Researcher: The target is a CBS domain-containing protein from rosids: MVALRIEVLLGFNKSMLSPYLLPQVLPGNPIERIMLPLETVRPLSGSLELKKVVMRLYREPVVPIIDDWGSCIGLLHREDCCEMNAPLSTMMRSPPPCVTTTTSIGHVVDLVLKKKYKMVIVVKHNNLNGTTHGSRAVGVFTAE

The starting binder is a nanobody: EVQLVESGGGLVQAGGSLRLSCVASGITLSGSINAWYRQPPGNERDWVATIDVRSTHYADSVKGRFTVSRDNAKNTLYLQMNSLEPEDTATYYCWDLRGNIWGQGTLVTVSS

In silico complex, binder last:
């Protein structure tokens, strides 16, 4: 799966616009068409100490943080990391900015640009007997 | 423009001392995590010491001999190296986590 950059979604760049990508990236389409599945970005437990994972932040400016139950509880930004022996949850930004799987690509891009988010968590509502019952993180959208 | 510039390297006799400096521009070191690494000739880059907002940390091979410190007013990271050994011969690099940036390195040669 090819990660899409915000420049492709917003800018006119004919070398980046292929016929295979255009239908998926139309602003009216749901964000789930282009999101990265949450497991592919390898979220980190908030209870881990920074020293055990600091090398990961060389390559990844933002990492999703999960609790012991797998729920996404925040985002760890490289620029906020300040203590090697501290748990990641003490340095993360919480709550994470969220959108749903059905939020349009155009709305997500507008949100990212206005708020200058580096990452947005995509959640899915759990339906029970046709009624929305809770939500879970299923993906991410990145501005990089 | 963001850069880290190391200085203070040179040739020193075994048992001697050197003080390395790393001056940051375009980025503030206070509040970040900074580290010194070294690359011996023909070898990979090895971790030496780290300073964060609360404490300092050292590789076992340098504990008691090296001290990392930071002068936030001068935006400068230091490495005081005492009791130098030939095995300390390497190019020393400073690193800043917040900017994810390395310096160009300064060569330290310890003769026997």

How does it sit?

Modeller: All structures and outcomes here are computed rather than measured. Numbering is sequential along each chain, with no antibody scheme.

In CDR1, I33 rests against target C81, C82 and M84. In CDR2, D52 hydrogen-bonds to the backbone of target M84, V53 pairs backbones with target C82, R54 forms a salt bridge with target E83, and H57 touches target M84.

In CDR3, W95 meets target Y58, L97 lies against target V54 and R78, and R98 touches target E79. Binder N100 contacts target Y58 and R78 and hydrogen-bonds to that tyrosine's backbone. Framework Y37 also hydrogen-bonds to target Y58.

Researcher: Does the binder mutation N100Q cost us anything in binding?

Modeller: No, predicted binding gains greatly, and this becomes the template. The longer amide keeps the contacts with target Y58 and R78. Binder Y37 loses its hydrogen bond, but T50, W95 and L97 now reach target M84, M55 and L57, respectively. The gain may come from snugger seating overall.

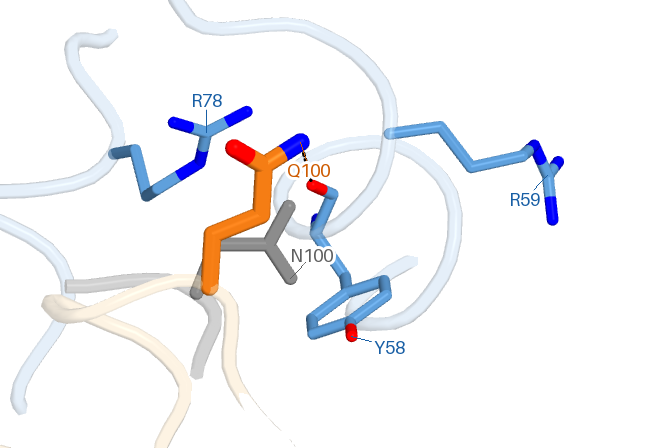
N100Q beside target Y58, R59 and R78, with the old side chain gray, the new one orange and target residues blue. Dashes in these pictures mark polar contacts in a single prediction; the discussion ignores those that don't recur across predictions.

Researcher: Characterise the binding outcome of L97F.

Modeller: Severely impaired, by prediction. Phenylalanine touches the same target residues as leucine: V54, L57, Y58, R78 and C81. However, binder T50 and W95 lose their new packing, and framework W102 loses a hydrogen bond to target Y58. The bulkier ring may push the surfaces apart.

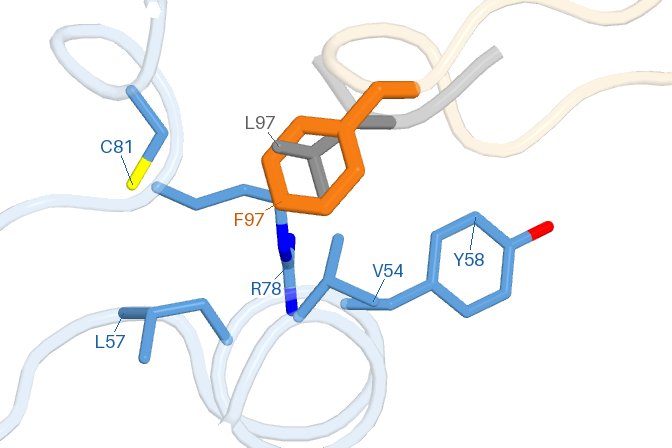
L97F among target V54, L57, Y58, R78 and C81.

Researcher: Judge V53S+R54G+H57N+L97F: does binding drop?

Modeller: Yes, modelled binding drops steeply. Serine adds a hydrogen bond to the backbone of target C82, but glycine gives up the salt bridge to target E83, and asparagine leaves target M84. The losses seen with L97F recur, so the CDR2 mutations' share is unclear.

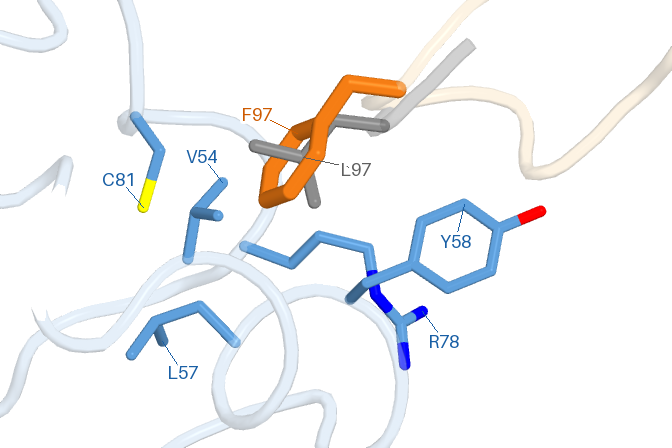
The L97F mutation of this variant, with target V54, L57, Y58, R78 and C81.

Researcher: Would V53S+H57Y+L97F+G99K disrupt binding?

Modeller: Yes, predicted binding is weaker. Serine again bonds to target C82, tyrosine spans target M84 and N85, and CDR3 position 99 has no lasting contact before or after. Binder T50 and W95 again lose packing, and Q100 loses its bond to target Y58. The setback is smaller than with L97F alone, but no single mutation can be credited.

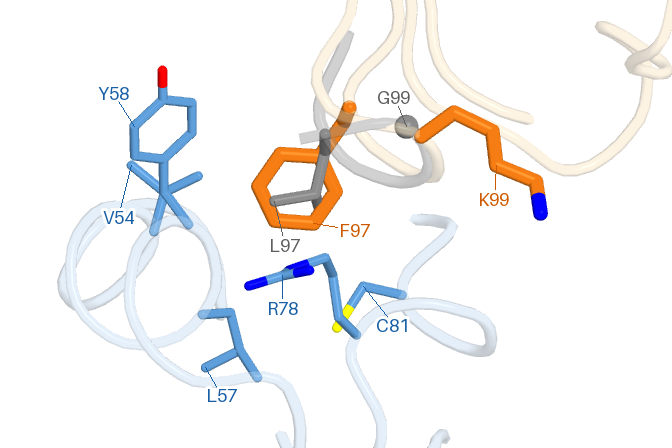
L97F and G99K, with target V54, L57, Y58, R78 and C81.

Researcher: Does R54N cost us anything?

Modeller: Yes, much of the predicted binding is lost, and the nanobody cannot be placed reliably. Short, neutral asparagine cannot replace arginine's salt bridge to target E83, which suggests that this charge pair helps anchor CDR2.

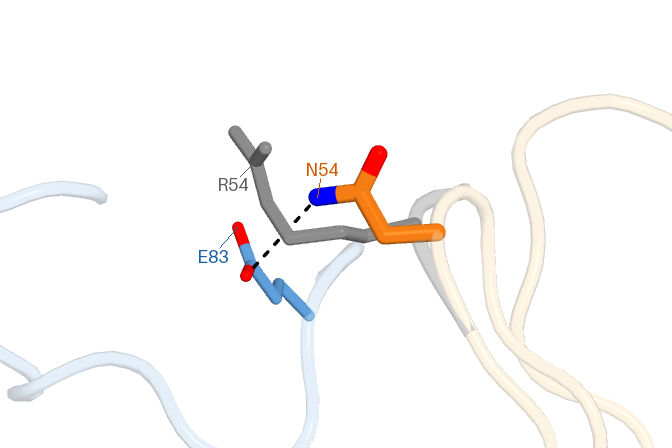
R54N beside target E83.

Researcher: Characterise the outcome of T50F+D52I+L97E+Q100W.

Modeller: Greatly impaired binding is predicted, with no dependable placement. Phenylalanine adds bulk by target M84, isoleucine removes the side chain that bonded to its backbone, glutamate brings charge to a largely nonpolar patch, and tryptophan replaces the amide by target Y58. Any of these could contribute.

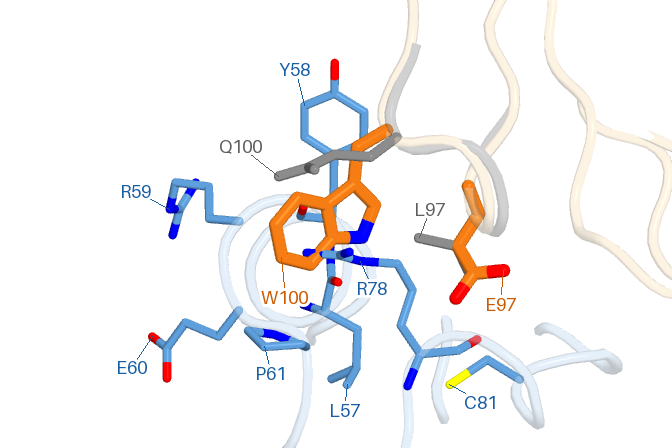
Q100W and L97E laid onto the template's pose, near target L57, Y58, R59, R78 and C81.

Researcher: Judge I33L+V53Y+L97R+R98T: does binding drop?

Modeller: Yes, computed binding falls sharply, and the new contacts are uncertain. Binder positions 33 and 53 change shape beside target C82, and position 98 shortens beside target E79. Arginine at binder position 97 might be repelled by target R78, though this trial cannot isolate that.

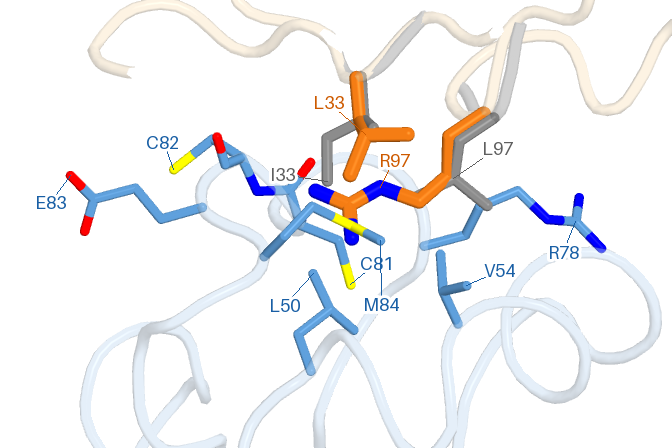
L97R and I33L laid onto the template's pose, near target V54, R78, C81, C82 and M84.

Researcher: Would V53T disrupt binding?

Modeller: No, it enhances predicted binding, and the template is now N100Q+V53T. This CDR2 residue keeps its backbone pairing and packing with target C82, gives up contact with target E83, and adds a hydrogen bond to the C82 backbone. Threonine offers a hydroxyl on a valine-like shape, which probably explains the gain. Serine makes that bond too, but appears only in variants burdened with L97F.

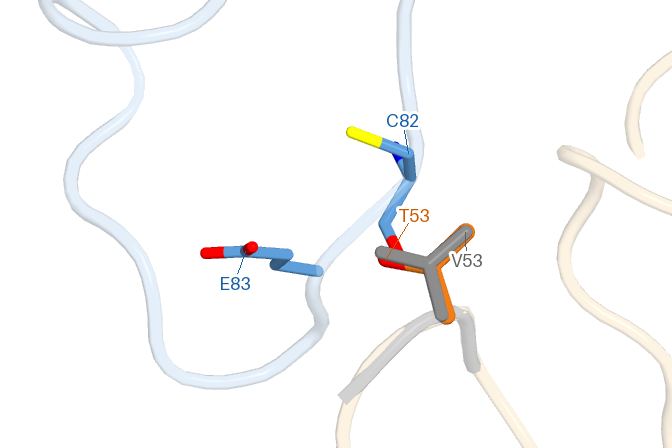
V53T beside target C82 and E83.

Researcher: Does L97F cost us anything on this template?

Modeller: Yes, the predicted loss is again large. The ring keeps leucine's partners and adds target C81, yet binder T50, W95 and W102 lose the same contacts as before. A local gain seems to come at the expense of the wider fit.

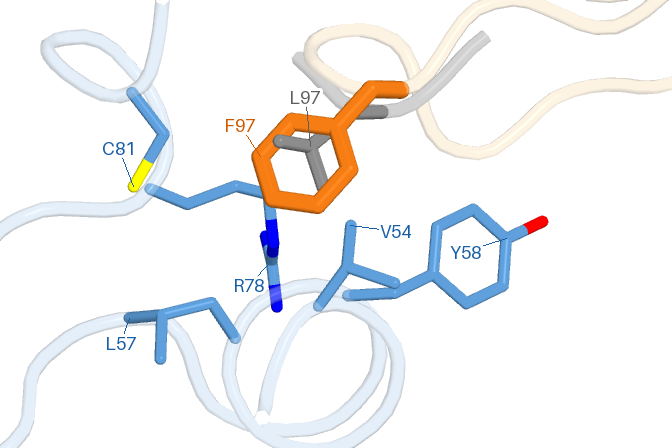
L97F on the new template, with target V54, L57, Y58, R78 and C81.

Researcher: Characterise the outcome of R98N.

Modeller: Impaired binding, as modelled. Arginine in CDR3 lies against target E79, whereas asparagine only grazes target R78 and E79. Less reach, and perhaps the missing positive charge near glutamate, could account for it.

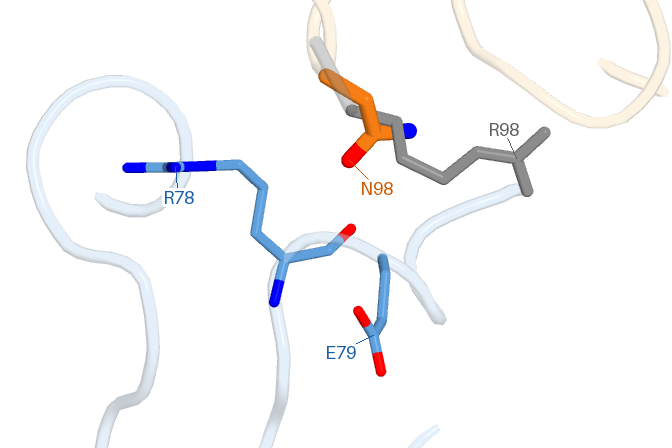
R98N beside target R78 and E79.

Researcher: Judge T53V+H57N+L97F+Q100N: does binding drop?

Modeller: Yes, it is predicted to drop a long way. This undoes both adopted mutations and brings back phenylalanine. Valine forfeits the extra bond to target C82, and binder N57 loses touch with target M84, although N100 still bonds to target Y58.

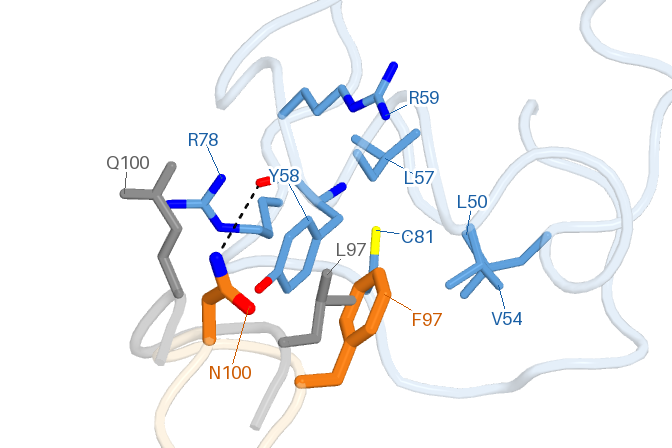
L97F and Q100N, with target V54, L57, Y58, R78 and C81.

Researcher: Would G31D+R54D+D96Q+I101V disrupt binding?

Modeller: Yes, severely in the prediction, with no trustworthy arrangement. In the template, binder G31 only brushes target C81 and C82, as binder D96 and I101 do target Y58. R54D turns a salt bridge into like charges facing each other at target E83, a plausible cause but not an isolated one.

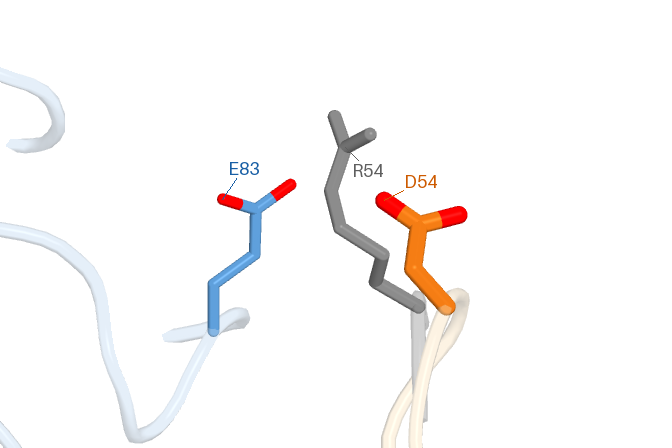
R54D laid onto the template's pose, beside target E83.

Researcher: Does I33P cost us anything?

Modeller: Yes, a great deal of predicted binding, and no clear pose emerges. Isoleucine in CDR1 covers target C81, C82 and M84. Proline reaches less far and constrains the backbone, so it may spoil both packing and local shape.

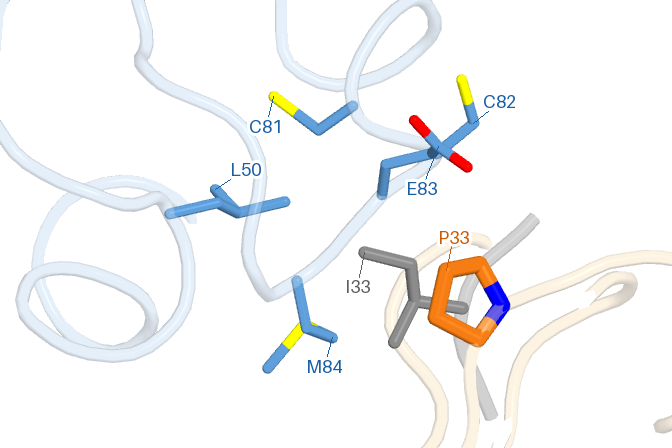
I33P with target L50, C81, C82, E83 and M84.

Researcher: Characterise the outcome of Q100I.

Modeller: Heavily impaired binding is expected, and the placement becomes uncertain. Glutamine bonds to the backbone of target Y58 and lies against target R78. Isoleucine's side chain cannot hydrogen-bond, suggesting that this spot prefers a polar group.

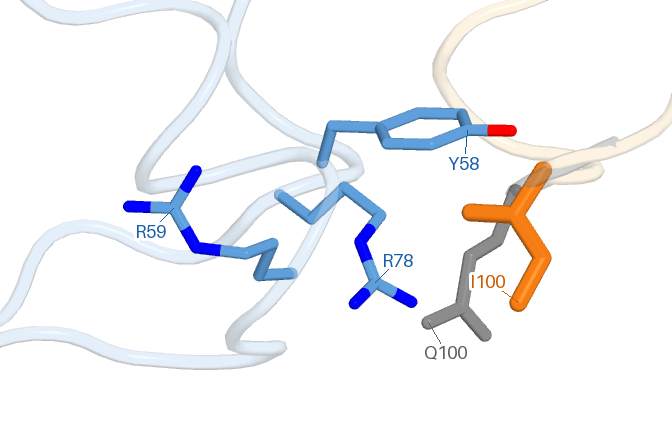
Q100I beside target Y58, R59 and R78.

Researcher: Judge I101Y: does binding drop?

Modeller: Yes, modelled binding drops sharply. This CDR3 isoleucine only skims target Y58, and tyrosine finds no stable partner. The contacts do not explain so large a loss.

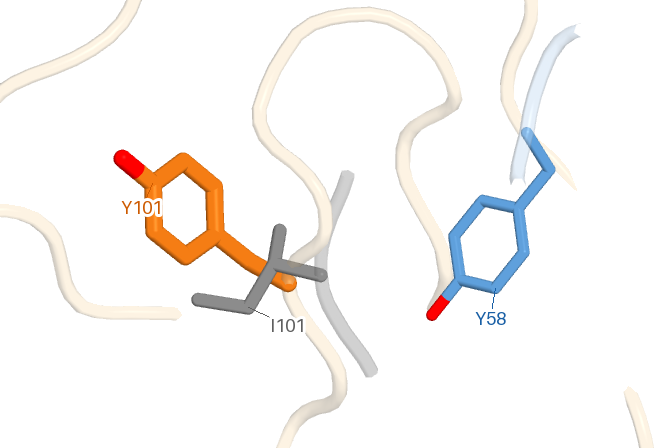
I101Y with target Y58.

Researcher: Would R54K+H57Y+R98N+Q100T disrupt binding?

Modeller: No, predicted binding improves, and all four mutations are kept. Lysine preserves the salt bridge to target E83, and tyrosine takes over histidine's contact with target M84. Threonine stays against target Y58 and R78, now bonding to Y58 through its own backbone. Binder D52 gains contact with target C82, while N98 hardly reaches target E79. Since R98N alone is unfavorable, the others presumably compensate, but their contributions cannot be separated.

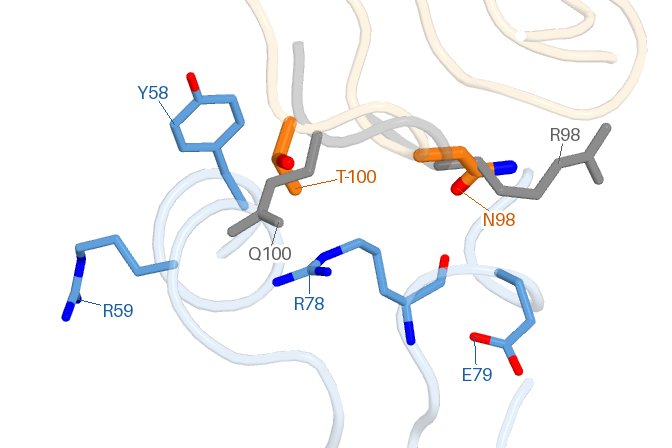
Q100T and R98N, with target Y58, R59, R78 and E79.

Researcher: Which design is best overall?

Modeller: V53T+R54K+H57Y+R98N+Q100T, which has a confidently modelled interface and is predicted to bind far better than the start: EVQLVESGGGLVQAGGSLRLSCVASGITLSGSINAWYRQPPGNERDWVATIDTKSTYYADSVKGRFTVSRDNAKNTLYLQMNSLEPEDTATYYCWDLNGTIWGQGTLVTVSS

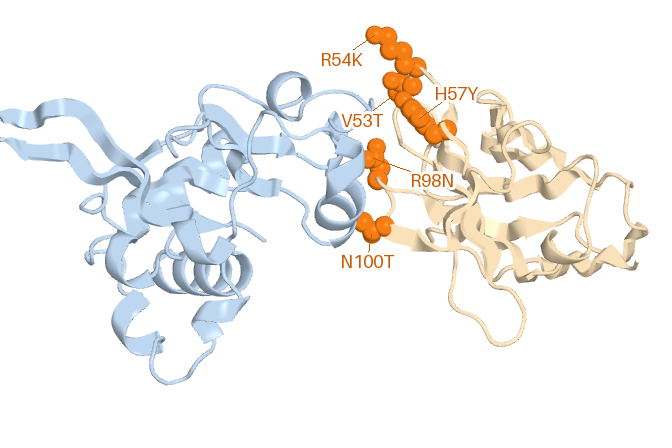
The final complex, with the target pale blue, the binder pale orange and side chains that differ from the start as orange spheres.

Researcher: What does this target want from a binder?

Modeller: Along the target's C81 to M84 loop, the predictions favor nonpolar isoleucine at binder position 33, hydrogen bonds to the target backbone from D52 and T53, and a long positive side chain at 54 facing target E83. Binder T50 and a ring at 57, histidine or tyrosine, cover target M84.

Against the target helices bearing Y58 and R78, they favor leucine at binder position 97 and a polar residue at 100: glutamine, or threonine in the final combination. Binder W95 and W102 also engage target Y58, though neither is varied.

On the binder, they disfavor phenylalanine at 97, losing the positive charge at 54, proline at 33, isoleucine at 100 and tyrosine at 101. Modest changes that preserve the fit across both patches fare best.